Side-chain choices for a minibinder against a Microvirga DUF1496 protein

A surface that mixes hydrocarbon, hydroxyl groups and charges of both signs poses an awkward problem: a binder must cover the nonpolar parts while compensating any polar group it takes out of water. This site on the DUF1496 domain-containing protein from Microvirga is such a surface, and the binder is a helical miniprotein of 93 residues. All structures and binding outcomes here are computational estimates, and none has been measured.

Target sequence: MRSLVLLLALAATPAAAQAERVTLQSLHVLCSTPATANYLNELRSNRSAWTAQVKSETAQKRCTILPAATNVWVESRSGALTCVKGDDLPNCGWTVLDAAG

Starting binder: SPEERFERQKRELIRRARRRLERALGGHPEVVERLVRLARRIVEEVADPGDHSQHHMDFIELVMKELAKWLIRVAKRRLRARGEPVPEGDDDD

Predicted structure:
């Protein structure tokens, strides 16, 4: 039942040659640095604080949001964080990855 | 009622997303309709109907705004690659 996201992925199909391609299993927030991604992860059980922080980070263009079922590829890892890249992202973004590969 | 207000707010967010998509992609109504259907699905996936708090509605609004911007960029890139006309300057809304 992911056909609607396949329409989205129609425009987001990875074009780059990458070793590991995965499909996001949930909405992800991708951030320019691992420190920011880690801080968001620390807030994960506080919905109000997390939401406020995500709003601030996206307004400052330090983070972006990708929906579930987006195809991305892994560029690097650092501990529990993974930097992933999508077709229309200029750089990889750090997140706690929830994906199927 | 809180439930009716919540449902009204969801409908308003979807209408706002449609207007953004129509401004950016109005020459391609079938693309707009497909993206609006996706936006509706995303609202239903992220919305918790038992949570009527302002921060939850703020979260849904944030998600819809950021995804609309991303969807517009992706759709415009694809249309340009196909040689289709694309309005300028709408990526931020």
């Amino acid at each position: 039942m992911r056909s609607l996201v396949l329409l989205l992925a129609l425009a987001a199909t990875p074009a780059a040659a990458q070793a590991e391609r995965v499909t996001l299993q949930s909405l992800h927030v991708l951030c320019s640095t691992p420190a920011t991604a880690n801080y968001l992860n620390e807030l994960r059980s506080n919905r109000s604080a997390w939401t406020a922080q995500v709003k601030s980070e996206t307004a400052q263009k330090r983070c972006t949001i990708l929906p579930a079922a987006t195809n991305v590829w892994v560029e690097s890892r650092s501990g529990a964080l993974t930097c992933v890249k999508g077709d229309d992202l200029p750089n990889c973004g750090w997140t706690v990855l929830d994906a199927a590969g | 009622s809180p439930e009716e207000r919540f449902e009204r707010q969801k409908r308003e967010l979807i209408r706002r997303a449609r207007r953004r998509l129509e401004r950016a992609l109005g020459g391609h109504p079938e693309v707009v309709e497909r993206l609006v259907r996706l936006a509706r699905r995303i609202v239903e996936e992220v919305a918790d109907p038992g949570d009527h708090s302002q921060h939850h509605m703020d979260f849904i609004e944030l998600v819809m705004k950021e995804l609309a911007k991303w969807l517009i960029r992706v759709a415009k890139r694809r249309l340009r690659a196909r040689g289709e006309p694309v309005p300028e300057g709408d990526d931020d809304d």

At the start, the binder's third helix supplies most of the interface. Its Phe59 lies against target Trp50 and Thr51, Leu62 against Val54, Lys55 and Ile65, and Val63 against Leu27. Further along, binder Leu67 and Trp70 cover the region around target Leu66 and Pro67. Salt bridges flank this patch, from binder Asp51 to target Arg47 and from binder Arg77 to target Asp87 and Asp88. Each mutant is made from, and compared with, the best design so far, called the template.

The first mutant combines F59W and V74R, and it scores above the starting design. On the third helix, Trp59 keeps the phenylalanine's contacts with target Trp50 and Thr51 and also reaches Leu27 and Val54. Arg74 rests against target Asp88 as the valine did, but adds a salt bridge. The binder shifts, and its Leu62 leaves target Ile65. Both the broader ring and the charge pairing could help, though their shares cannot be separated. The pair enters the template.

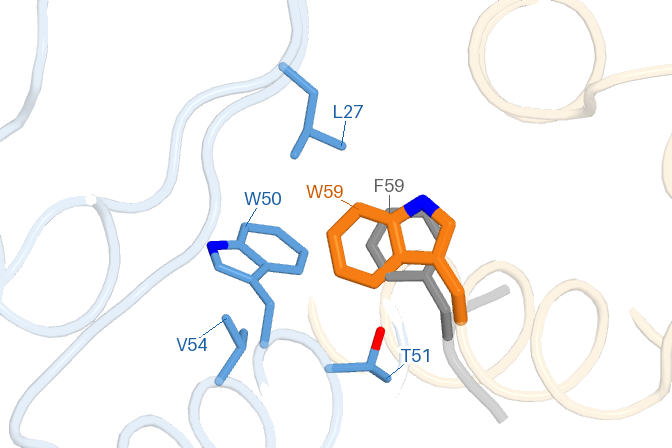
F59W beside target Leu27, Trp50, Thr51 and Val54, with the old side chain in gray, the new one in orange and target residues in blue. Throughout, dashed lines are the polar contacts of just the one model drawn; the text goes by what most predictions agree on, which may be fewer bonds.

With E45R and L62A, predicted affinity is about unchanged. Glu45, on the second helix, only grazes target Ala68, whereas Arg45 meets Leu27 and makes a backbone hydrogen bond with Arg47, bringing like charges close. Ala62 gives up the leucine's packing on target Val54 and Lys55. The binder repositions, gaining some contacts and losing others, including that of its Trp59 with target Trp50. Gains and losses may cancel, and neither mutation is kept.

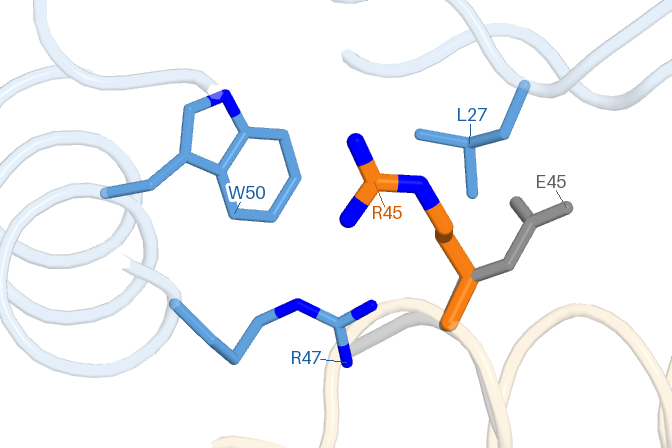
E45R with target Leu27, Arg47 and Trp50, the old binder overlaid on the new pose.

E66S ranks worse than the template. Glu66, on the third helix, lies against target Thr58 and Ile65, while serine reaches only Ile65. Glutamate's methylene groups can serve as packing surface, so the lost length probably matters, even though binder His55 picks up a contact with target Ser48.

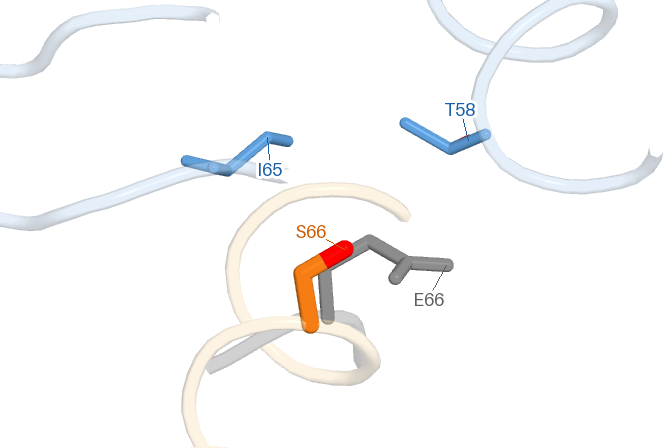
E66S with target Thr58 and Ile65.

When E45Y and W70N are made together, predicted binding is far weaker. In the template, binder Trp70 covers target Leu66, Pro67 and Thr70. The mutant cannot be placed reliably on the target, so its contacts are unknown. A small polar amide may suit that largely nonpolar patch poorly, but this pair alone cannot assign the blame.

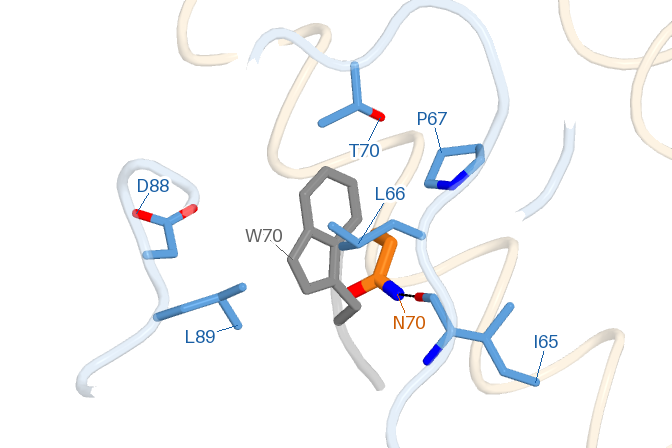
W70N with target Ile65, Leu66, Pro67, Thr70, Asp88 and Leu89.

The L67F mutant scores below the template. Both leucine and phenylalanine touch target Pro67 from the third helix, so the contacts do not explain the difference. The rigid ring may simply fit less comfortably than the branched chain.

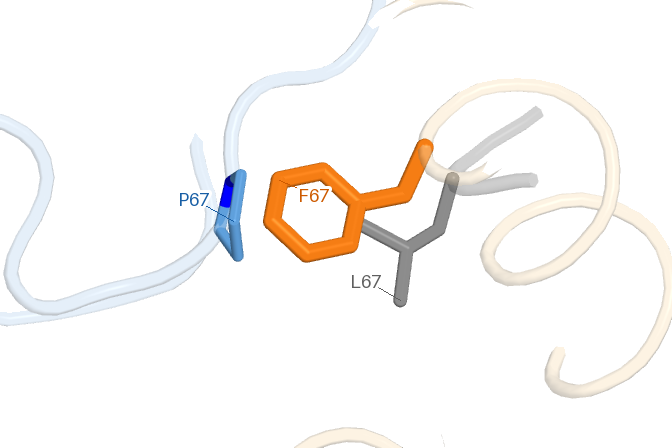
L67F with target Pro67.

R41D leaves the ranking about where it was and is not kept. Neither side chain at this second-helix position holds a steady contact with the target, which may be why reversing the charge is tolerated. Binder His55 gains packing against target Ser48 and Thr51, without evident benefit.

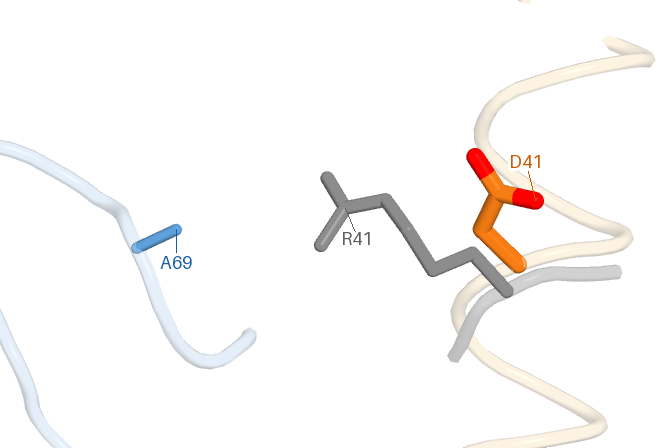
R41D with target Ala69.

With E45Y alone, predicted affinity falls. Glutamate's light touch on target Ala68 gives way to a complex too uncertain to interpret. The fall is smaller than with E45Y and W70N together, which suggests that Asn70 did additional harm in that mutant.

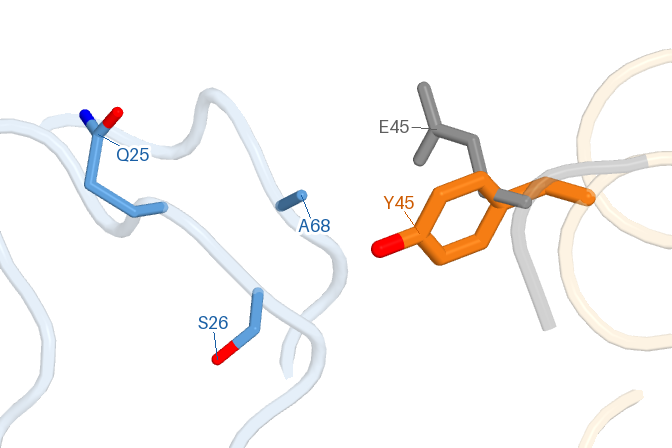
E45Y with target Gln25, Ser26 and Ala68.

E45W also ranks worse, again without a dependable placement from which to read contacts. Binder position 45 appears to accept large aromatic rings poorly, although its glutamate hardly meets the target. A lightly used position is not necessarily free space.

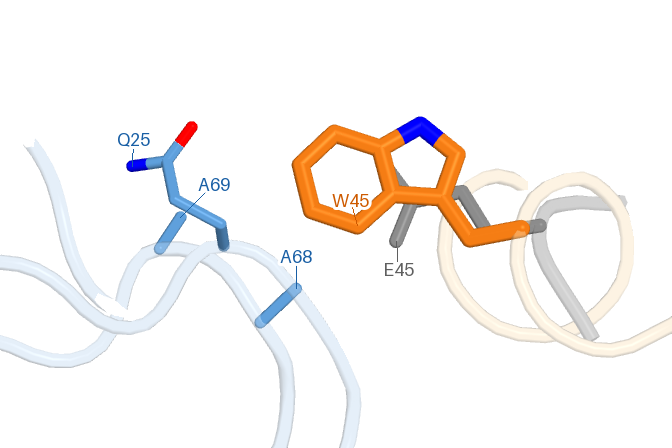
E45W with target Gln25, Ala68 and Ala69.

For L38R, predicted binding is stronger. Leu38, on the second helix, has no stable target partner in the template, while arginine donates a hydrogen bond to target Thr70. Its length and polar tip probably let it reach a group that leucine cannot use. Arg38 joins the template.

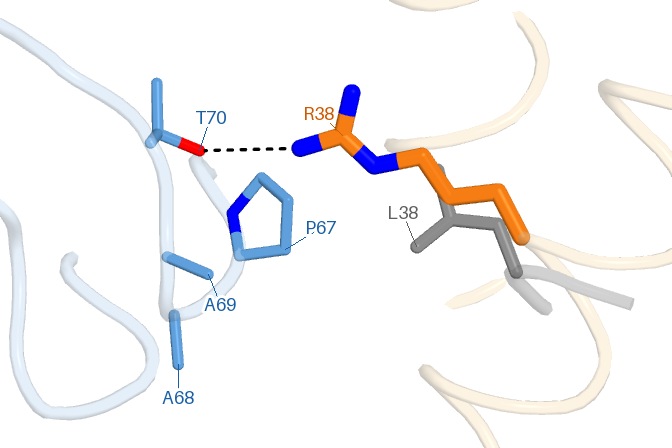
L38R with target Pro67, Ala68, Ala69 and Thr70.

The mutant carrying M57I and D58E scores about level with the template. Both positions belong to the third helix, but neither engages the target steadily before or after the change, consistent with the neutral result. The template stays as it is.

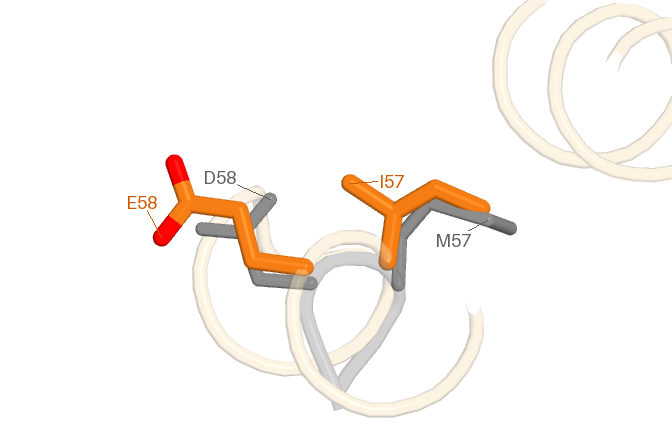
M57I and D58E, with no target residue near enough to be drawn.

W70V raises predicted affinity. Valine retains packing on target Leu66 but gives up the tryptophan's contacts with Pro67 and Thr70. Meanwhile binder Arg74 gains a hydrogen bond to target Thr70, and binder Glu45 loses one to the backbone of Leu27. A plausible reading is that a compact nonpolar side chain still covers Leu66 while making room for Arg74, one helical turn away. Val70 is carried forward.

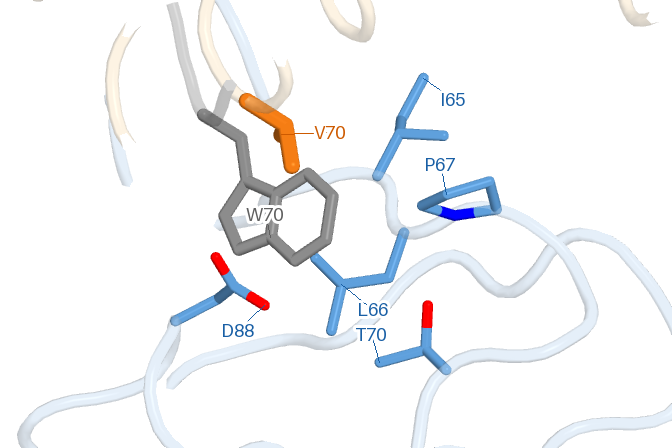
W70V with target Ile65, Leu66, Pro67, Thr70 and Asp88.

L62H ranks better than the template. Leucine lies against target Val54 and Lys55, whereas histidine keeps Lys55 and forms a hydrogen bond to Thr58. Elsewhere, binder Arg38 gains a hydrogen bond to the backbone of target Ala68, and Trp59 loses touch with target Leu27. Imidazole offers both a flat packing face and polar nitrogens, which seems to suit this mixed stretch of target helix. His62 becomes part of the template.

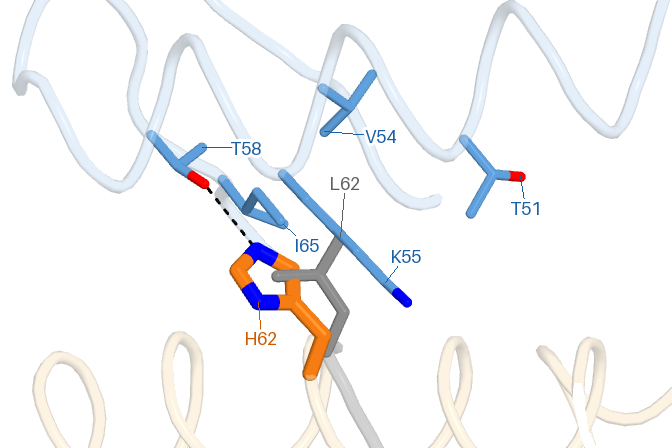
L62H with target Thr51, Val54, Lys55, Thr58 and Ile65.

On its own, D58E makes no appreciable difference to predicted binding. Either acid merely brushes target Lys55, and the extra methylene produces no salt bridge. The template keeps Asp58.

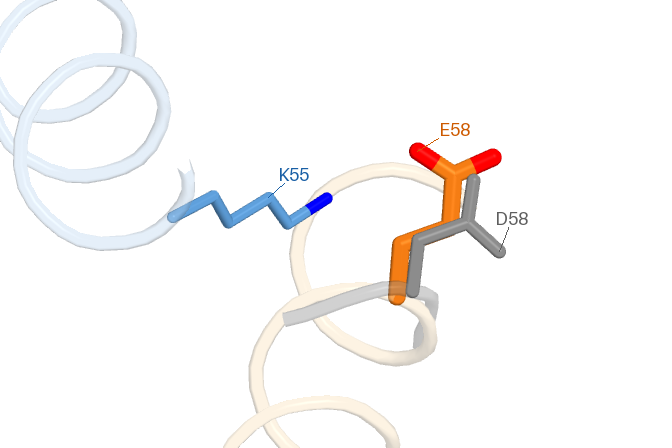
D58E with target Lys55.

V70R scores below the template. Arginine preserves the contact with target Leu66 and adds packing and a salt bridge with Asp88, while binder Ile42 and Glu45 also gain contacts. However, binder Arg38 loses its bond to target Ala68, Leu67 comes away from Leu66, and Arg74 from Pro67. As with tryptophan, a large side chain here may disturb its neighbours, at a cost the new salt bridge does not repay.

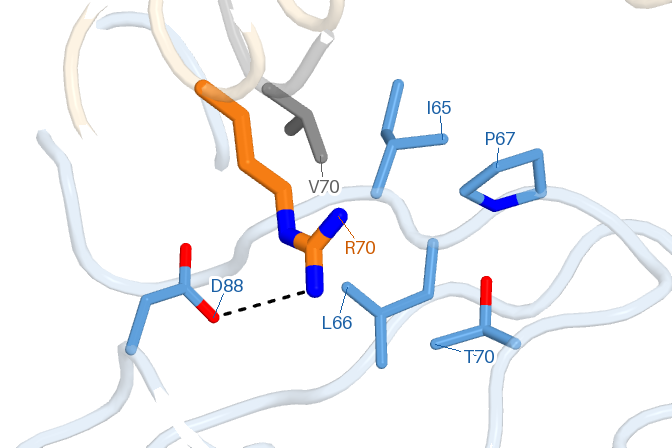
V70R with target Ile65, Leu66, Pro67, Thr70 and Asp88.

With D58E and H62D together, predicted affinity falls sharply. Asp62 keeps neither of the histidine's contacts with target Lys55 and Thr58, and Glu58 has no steady partner. The binder shifts, separating its Trp59 from target Trp50 and its Val63 from Leu27. Since D58E alone is neutral on this template, H62D is the likely cause. A nearby target lysine is apparently not enough to make a short acid useful.

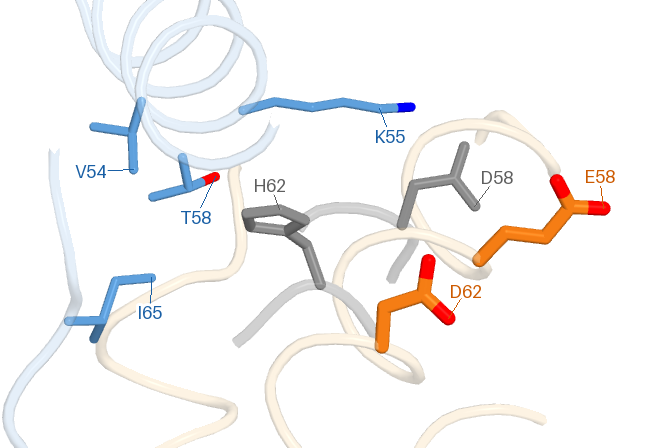
H62D and D58E with target Val54, Lys55, Thr58 and Ile65.

The combination of V63M and L67V ranks worse. Met63 meets target Ile65 in place of the valine's partner Leu27, and Val67 holds target Ile65 and Pro67 but no longer reaches Leu66. Binder Glu45 gains contacts around target Ser26 and Leu27. Both mutations preserve nonpolar character, so shape probably matters in the middle of the third helix, though either could be responsible.

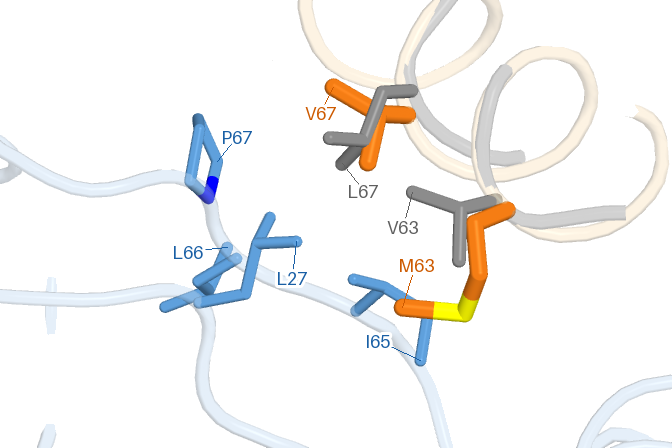
L67V and V63M with target Leu27, Ile65, Leu66 and Pro67.

H62Q gives much weaker predicted binding. Glutamine can form hydrogen bonds, yet it holds neither target Thr58 nor Lys55. The binder moves, gaining second-helix contacts near target Gln25 and Leu27, while its Trp59, Val63 and Glu66 lose target Trp50, Leu27 and Ile65, respectively. This suggests that histidine's advantage depends on the geometry of its ring as well as its polarity.

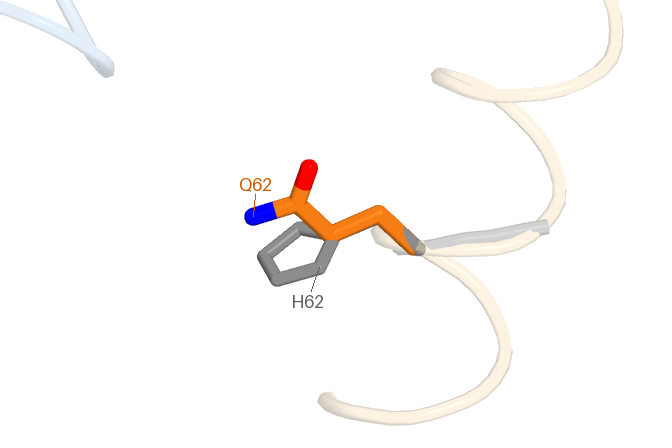
H62Q with the old binder overlaid on the new pose and no target residue near enough to be drawn.

I42K scores far below the template. Ile42, on the second helix, only skims target Pro67, and lysine packs against it more fully. But binder Arg38 loses its bond to target Ala68, Arg74 leaves Pro67, and Arg77 loses its salt bridge to target Asp88 as binder Arg73 gains one. Placing a positive charge by a nonpolar ring, in a region already served by arginines, may unsettle their arrangement.

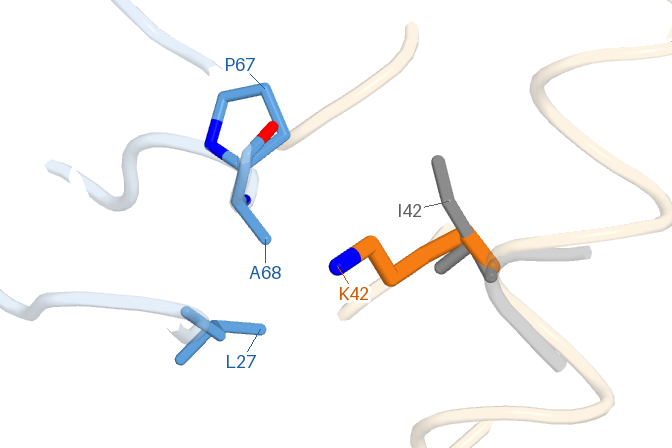
I42K with target Leu27, Pro67 and Ala68.

The best design overall carries L38R, F59W, L62H, W70V and V74R. It ranks far better than the start, and its interface is predicted with confidence.

Final binder: SPEERFERQKRELIRRARRRLERALGGHPEVVERLVRRARRIVEEVADPGDHSQHHMDWIEHVMKELAKVLIRRAKRRLRARGEPVPEGDDDD

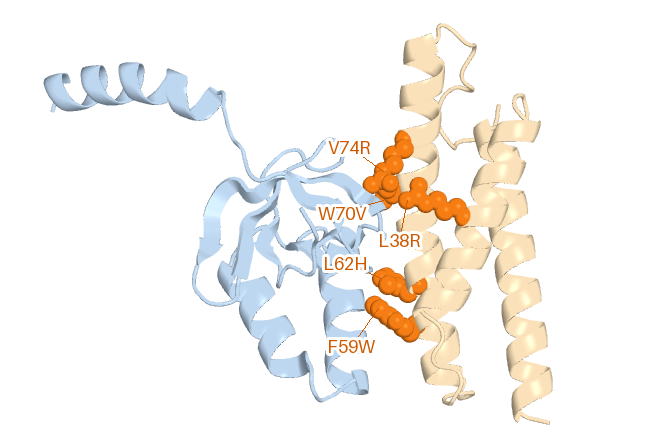
The whole final complex, with the target in pale blue, the binder in pale orange and side chains that differ from the start as orange spheres.

Against this target, the predictions favor a third helix with a closely fitted, mostly nonpolar face. Binder Trp59 covers target Trp50, Thr51 and Val54, Val63 meets Leu27, and Leu67 spans Ile65 to Pro67, although positions 59 and 63 were changed only alongside others. Binder position 62 does best with histidine, lying on target Lys55 and bonding to Thr58. Position 66 prefers glutamate's length to serine, and position 70 a compact valine against target Leu66.

Around that face, the favored design supplies polar partners. Binder Arg38 bonds to the backbone of target Ala68, Arg74 and Arg77 pair with target Asp88, and loop residues Asp48 and Asp51 pair with target Arg47. The changes tried at binder positions 41, 57 and 58 appear to matter little. The predictions argue against aromatic rings at 45, phenylalanine at 67, methionine at 63 combined with valine at 67, aspartate or glutamine at 62, lysine at 42, and bulky side chains or probably asparagine at 70.